The site on this MoaD/ThiS family protein from Chloroflexota poses a mixed chemical problem: its strands expose hydrophobic side chains close to arginines and a polar loop. A binder, here a nanobody, has to cover the greasy surface without leaving the neighbouring polar groups unpaired.

Target sequence: MPIIRVSNVISYYTEKQTRFQVPGATALDAVRNAVEKFPQLKFHVFDNEGNLRRHINLFVNDVHVKELDGNDTPVGEEDVVRILAAAAGG

Starting nanobody: EVQLVESGGGLVQAGGSLRLSCVASGITLNNGEMAWYRQPPGNERDWVATIIGSWTAYADSVKGRFTVSRDNAKNTLYLQMNSLEPEDTATYYCWDDDNNIWGQGTLVTVSS

Predicted complex (target, then binder):
Amino acid sequence: MPIIRVSNVISYYTEKQTRFQVPGATALDAVRNAVEKFPQLKFHVFDNEGNLRRHINLFVNDVHVKELDGNDTPVGEEDVVRILAAAAGG
Amino acid sequence: EVQLVESGGGLVQAGGSLRLSCVASGITLNNGEMAWYRQPPGNERDWVATIIGSWTAYADSVKGRFTVSRDNAKNTLYLQMNSLEPEDTATYYCWDDDNNIWGQGTLVTVSS
């Protein structure tokens, strides 16, 4: 199972857990399963149409998914999917 | 123990440049999330720049003027600050998310 990593500043929405395992075959699958585990993440990560919000950045092993296969980047055991909620301007 | 120590702050005239350093001790820096923040006098701490691996992001107020970089061989995070303005006056802090630690800060004063 891949590992989700969230920044310490947003860990409030994951019950203060900055690292936790979820199922998922892709980076986006892992993020959706993180929201299933911690529903308070949903409104910070996904819009009302179920799409990843524009200011959410995903990384696999600290490489931004835009340098890989995008949100559908394959992930496996011991891969780390980092969710950065870097708001442009705050 | 684990520490981040900022340096390179000082007094500089508007239009000038400074390079801040943040040296880690007690840990070895990797490609994880690190950032620079700043706290203007009498104000809240504001985000400046973030680096993860080779990916960087900047606050709108500093884009094109500031550059964040990391040299893992020197265990150091840098902030190159060009075209400094009086509004850049602040205490600058280094942040390492993986270890949940802040540096003590380095003061930058930009005079007109």

All structures and changes in binding come from a computer model that assesses predicted interfaces, and none is measured. Residues are numbered sequentially along each chain, not by an antibody scheme. Every replacement is made in the nanobody, on the best design so far, called the baseline.

## Trial 1

Gly53Ser and Trp55Phe alter CDR2, where Gly53 grazes target Asp62 and Trp55 lies against target Asn57, Phe59, His64 and Leu84. The predicted effect is strongly negative. Both new residues keep those partners, but Glu33 and Asp97 lose contacts with target Arg5 and Ser7, suggesting a shift in how the nanobody sits.

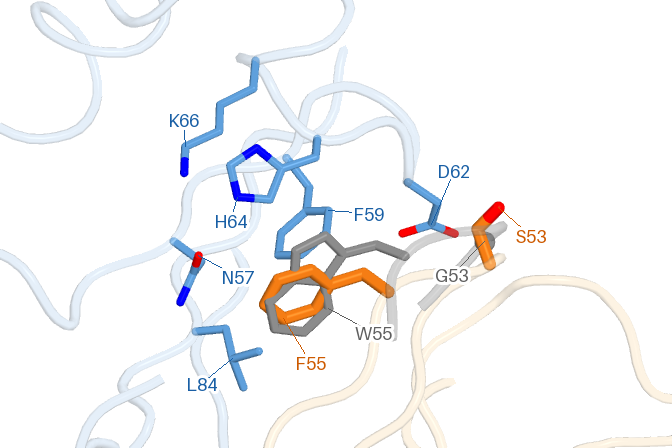
Gly53Ser and Trp55Phe near target Phe59, Asp62 and His64, with old side chains gray, new ones orange and target residues blue. These views use one predicted model apiece and draw its polar contacts as dashes; only those that persist from model to model count as bonds in the text.

## Trial 2

Asn31Pro changes a CDR1 residue that skims target Asp62, while Ile52Thr changes a CDR2 residue resting on target Phe59 and Asp62. A large negative effect is predicted, with no reliable placement of the nanobody. Threonine may be too polar beside the phenyl ring, or proline may distort CDR1.

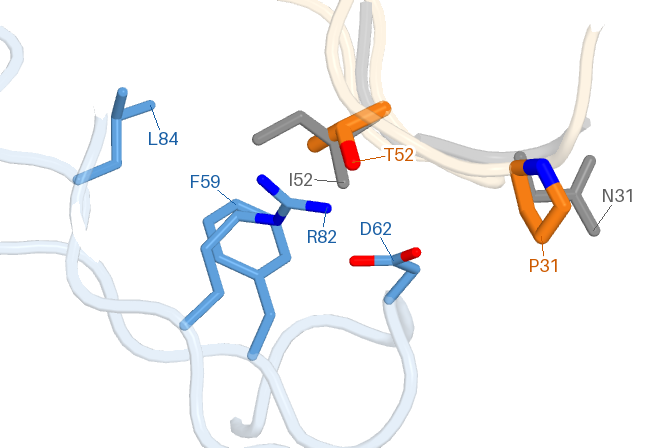
Asn31Pro and Ile52Thr, overlaid on the baseline pose near target Phe59 and Asp62.

## Trial 3

Glu33Val and Asp97Thr remove two carboxylates. Glu33, in CDR1, hydrogen-bonds to target Ser7 and pairs with Arg82; Asp97, in CDR3, pairs with target Arg5 and hydrogen-bonds to Asn8. The predicted effect is negative. Val33 merely leans on Arg82 and Thr97 hardly reaches Asn8, so the lost polar network is the likely cost.

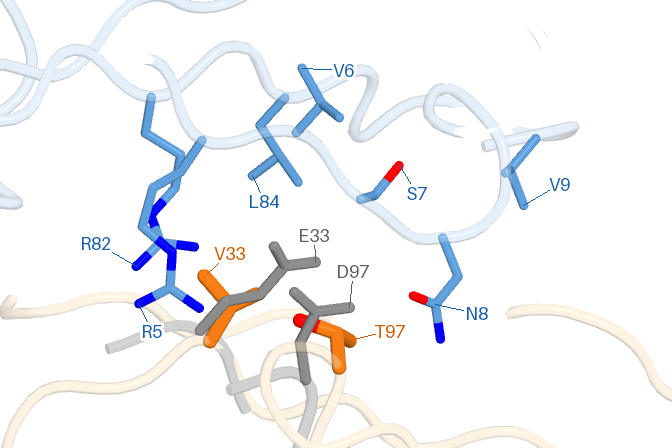
Glu33Val and Asp97Thr near target Arg5, Ser7, Asn8 and Arg82.

## Trial 4

Ile52Leu reshapes the side chain against target Phe59, and Asp97Tyr replaces the partner of target Arg5 and Asn8. The prediction is sharply negative, and the docking becomes uncertain. Tyrosine's bulk seems a likelier cause than the conservative leucine.

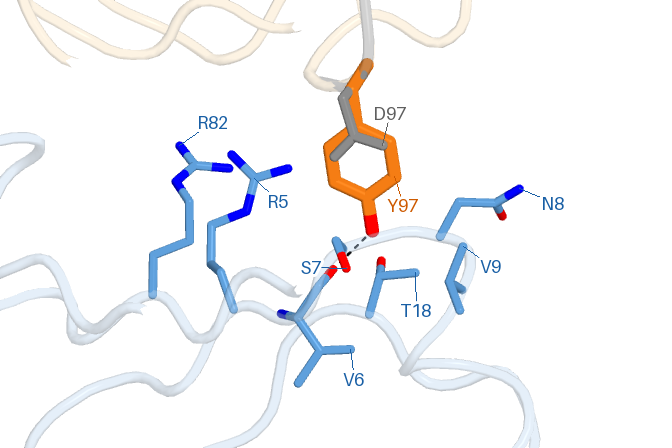
Asp97Tyr near target Arg5, Ser7 and Asn8.

## Trial 5

Gly32Ala adds a methyl group where CDR1 brushes target Asp62 and Arg82, and Trp55Tyr changes the ring covering target Phe59 and Leu84. Together they have a strongly negative predicted effect. No dependable pose emerges; alanine may strain the loop, or tyrosine may cover the patch less well.

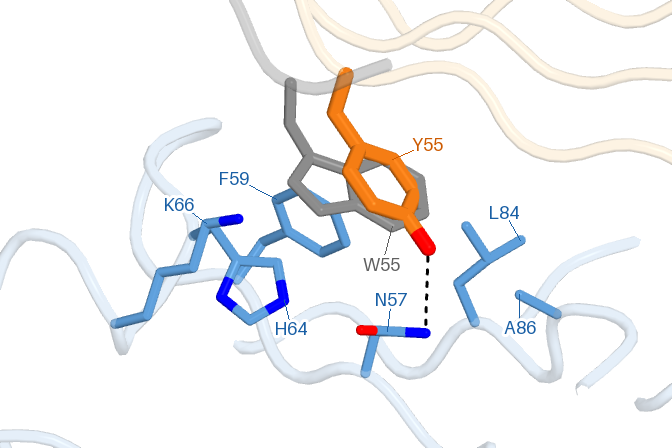
Trp55Tyr near target Asn57, Phe59, His64 and Leu84.

## Trial 6

Asn31Lys replaces a residue at the edge of target Asp62, and Ile52Met lengthens the side chain on target Phe59 and Asp62. The predicted effect is positive, and both replacements enter the baseline.

Lys31 finds no lasting partner, whereas Met52 additionally reaches target Arg82 and Leu84. Glu33 now meets Leu84 too, and framework Trp47 hydrogen-bonds to the backbone of target Ala86. Broader coverage plausibly outweighs the lost links from Asp97 to target Arg5 (a backbone hydrogen bond) and from Asp98 to Arg82, although neither replacement is tested alone.

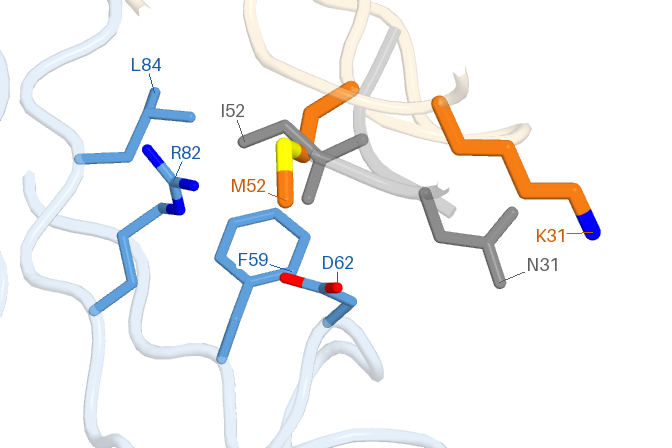
Asn31Lys and Ile52Met near target Phe59, Asp62, Arg82 and Leu84.

## Trial 7

Met52Asn puts an amide against target Phe59 and Leu84, while Asp97Tyr removes a carboxylate now paired with target Arg5 and Arg82. The predicted effect is heavily negative. The model cannot settle the complex, perhaps because the hydrophobic and polar contacts are disturbed at once.

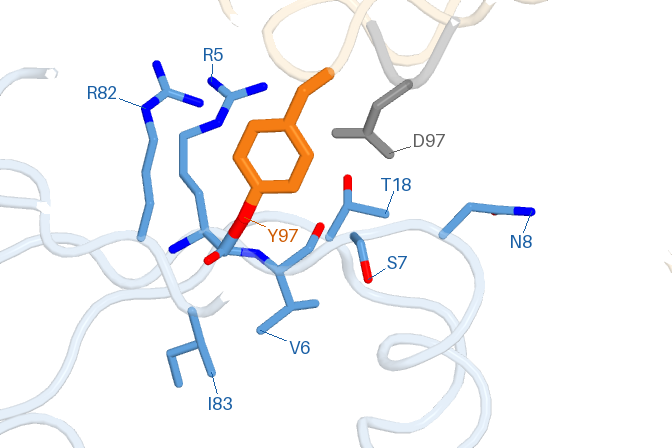
Asp97Tyr near target Arg5, Asn8 and Arg82.

## Trial 8

Thr50Ala shortens a CDR2 residue touching target Leu84, and Asp98Phe replaces a CDR3 residue salt-bridged to target Arg5. The model predicts a large negative effect and gives no trustworthy arrangement. Losing either the charge pair or the cover over Leu84 could be responsible.

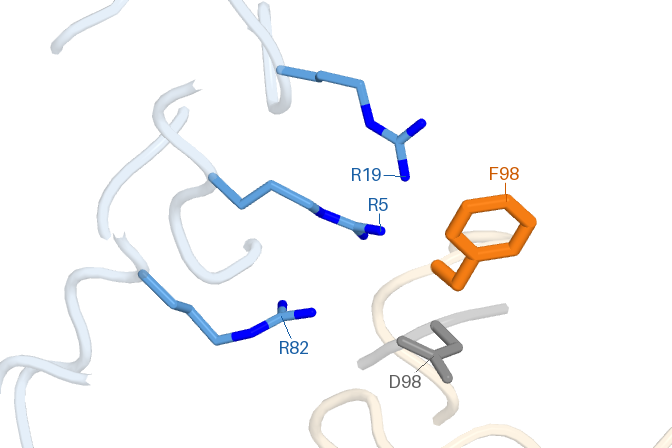
Asp98Phe near target Arg5, Arg19 and Arg82.

## Trial 9

Glu33Asp shortens the acid contacting target Ser7 and Leu84; Asp98Tyr exchanges the partner of target Arg5 for a phenol. The predicted effect is strongly negative, leaving the orientation unresolved. Aspartate may fall short of Ser7, and tyrosine cannot form a salt bridge.

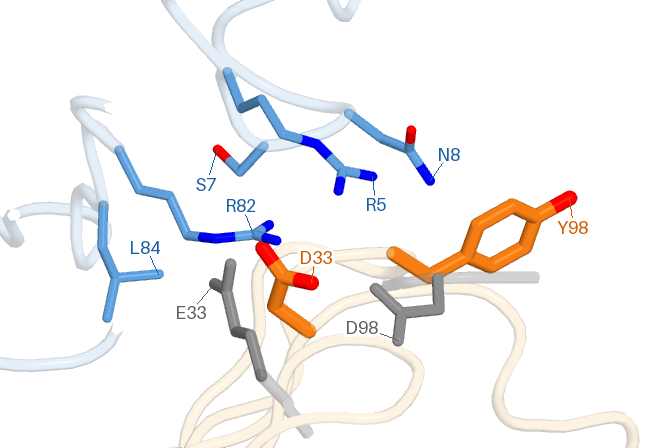
Glu33Asp and Asp98Tyr near target Arg5, Ser7 and Arg82.

## Trial 10

Asp97Gln and Asp98Asn turn the acids facing target Arg5, and in the case of Asp97 also Arg82, into amides. For this pair the prediction is strongly negative. No pose is well supported, possibly because CDR3 loses both charges opposite the arginines, or because glutamine is too long.

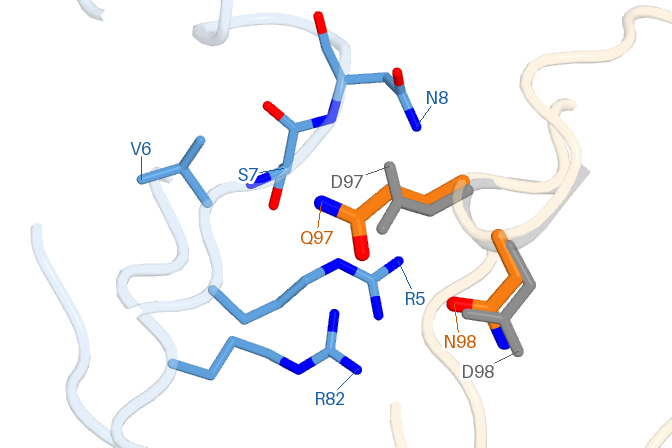
Asp97Gln and Asp98Asn, overlaid on the baseline pose near target Arg5, Asn8 and Arg82.

## Trial 11

Trp55Phe shrinks the ring over target Asn57, Phe59, His64 and Leu84, and Asp98His replaces an acid paired with target Arg5. A negative effect is predicted. Phe55 no longer reaches Leu84 and His98 has no consistent partner, so both may contribute.

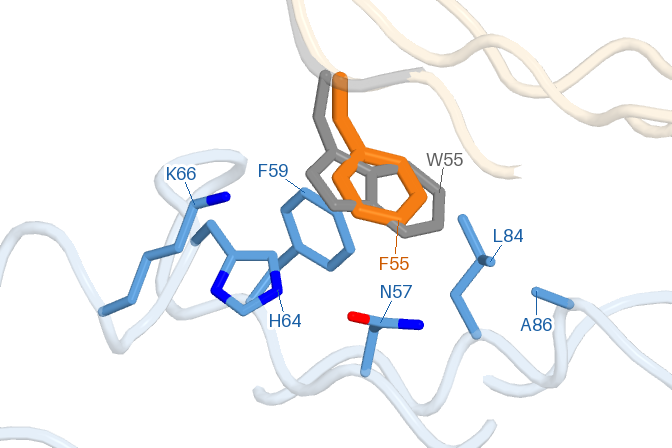
Trp55Phe near target Asn57, Phe59, His64 and Leu84.

## Trial 12

Met52Ser trims the side chain spanning target Phe59 and Leu84, while Asn100His enlarges a CDR3 residue touching target Asn8. The predicted effect is severely negative, and the nanobody's position is left in doubt. Serine probably leaves hydrophobic surface uncovered, though histidine could also crowd Asn8.

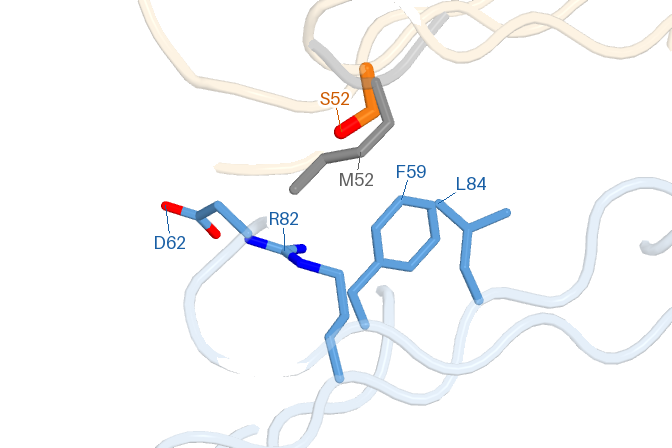
Met52Ser, overlaid on the baseline pose near target Phe59, Arg82 and Leu84.

## Trial 13

Ala57Gly removes a CDR2 methyl group that just meets target Ala86, and Asp97Ser shortens the residue linking target Arg5, Asn8 and Arg82. The outcome is a large negative predicted effect, without a credible docking. Serine may be unable to span that network, and glycine may loosen CDR2.

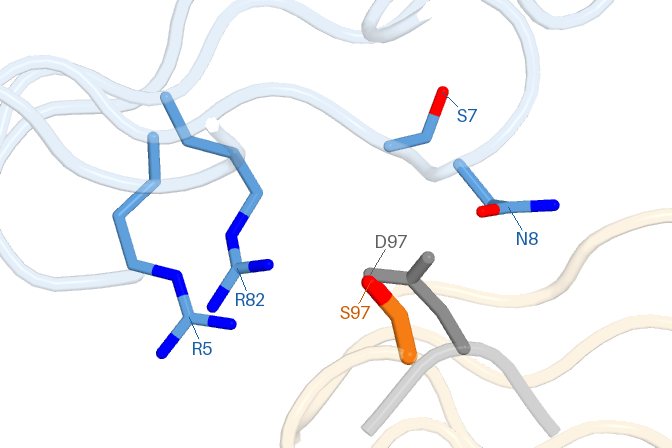
Asp97Ser near target Arg5, Ser7, Asn8 and Arg82.

## Trial 14

Met52Ile restores the starting residue and Trp55Tyr changes its neighbour; both old side chains touch target Phe59 and Leu84. The predicted effect is strongly negative, with no clear binding mode. Since the starting design accommodates isoleucine, suspicion falls on tyrosine, as also used in trial 5.

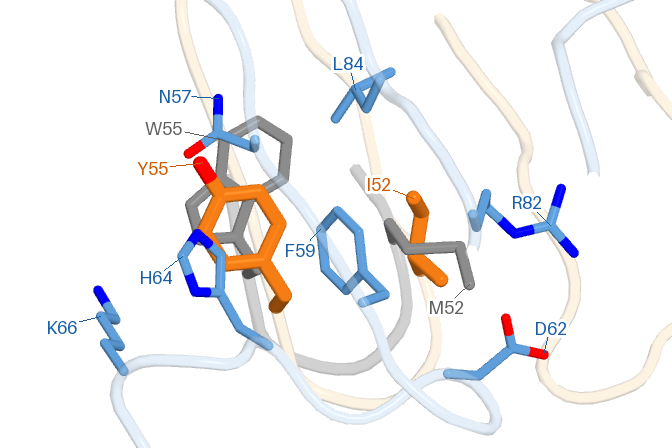
Met52Ile and Trp55Tyr near target Phe59, His64 and Leu84.

## Trial 15

Trp55Ser removes the indole from target Phe59, His64 and Leu84, and Asp98Tyr removes an acid from target Arg5. The prediction is deeply negative and the complex poorly defined. Serine presumably cannot cover so broad a surface, and a salt bridge is forfeited as well.

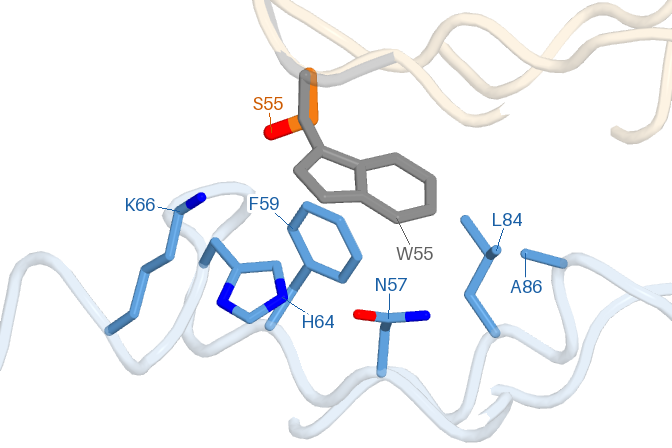
Trp55Ser, overlaid on the baseline pose near target Phe59, His64 and Leu84.

## Trial 16

Met52Val places a compact, branched residue where methionine meets target Phe59, Asp62, Arg82 and Leu84. Asn100Gly deletes a side chain touching target Asn8. The predicted effect is positive, and this pair is carried forward.

Val52 keeps all those partners but Leu84, and Gly100 only grazes Asn8. Nanobody Trp95 now rests against Asn8, Asp97 regains its backbone hydrogen bond with target Arg5, and Asp98 pairs with Arg82 again. Meanwhile Trp95 leaves target Val9, Tyr37 leaves target Gly89, and Trp47 loses its hydrogen bond. The smaller residues may let CDR3 seat better, but their contributions cannot be separated.

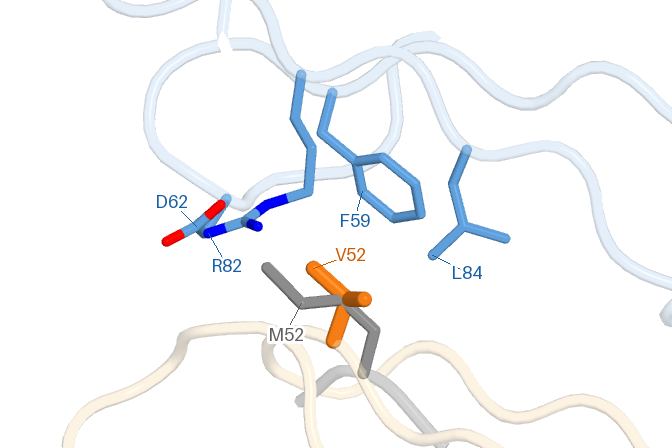
Met52Val near target Phe59, Asp62, Arg82 and Leu84.

## Trial 17

Asp97Asn neutralizes the residue engaging target Arg5, Ser7 and Asn8, and Gly100Pro stiffens the backbone beside Asn8. The predicted effect is essentially neutral, so the baseline stands. Asn97 gives up the salt bridge but hydrogen-bonds to the backbone of target Val6 and Asn8, while Pro100 makes no stable contact. Added packing by Glu33 and Asp98 may help compensate. Size and hydrogen bonding may thus matter more than charge at position 97.

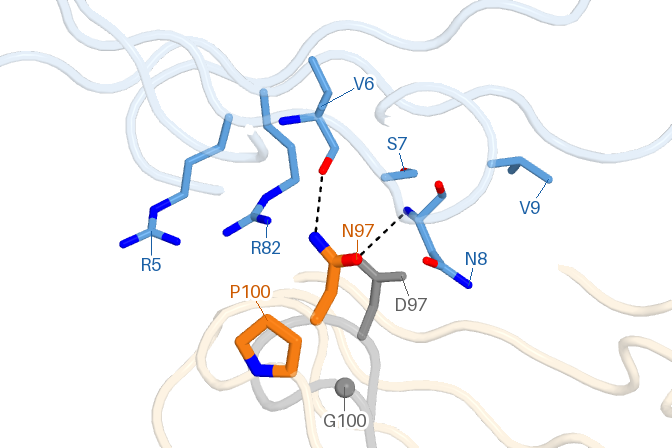
Asp97Asn and Gly100Pro near target Arg5, Val6, Ser7 and Asn8.

## What the predictions favor

The best design comes from trial 16 and carries Asn31Lys, Ile52Val and Asn100Gly. It is predicted to improve on the start, with moderate confidence in its interface.

Final nanobody: EVQLVESGGGLVQAGGSLRLSCVASGITLNKGEMAWYRQPPGNERDWVATIVGSWTAYADSVKGRFTVSRDNAKNTLYLQMNSLEPEDTATYYCWDDDNGIWGQGTLVTVSS

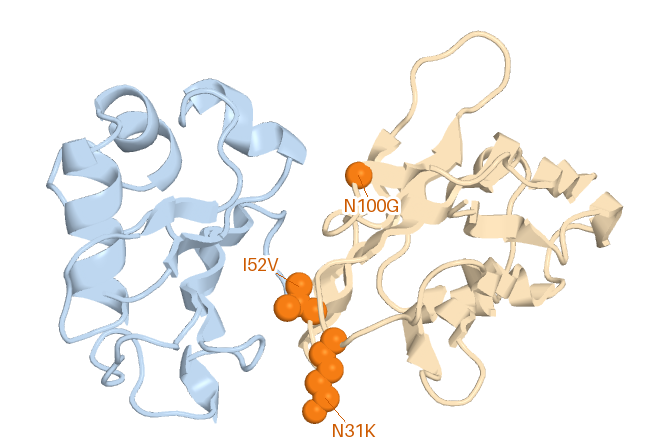
The final complex, with the target pale blue, the nanobody pale orange and side chains differing from the start as orange spheres.

Because replacements come in pairs, preferences at single positions remain inferences. Over target Phe59 and Leu84, the predictions favor tryptophan at nanobody position 55, beside a hydrophobic residue such as valine or methionine at 52. Facing target Arg5, Ser7, Asn8 and Arg82, they favor glutamate at 33, aspartate at 98, and aspartate or similarly sized asparagine at 97. Position 100 needs no side chain. They disfavor designs with smaller residues at 55, polar residues at 52, aromatic rings at 97 or 98, or both CDR3 acids removed together.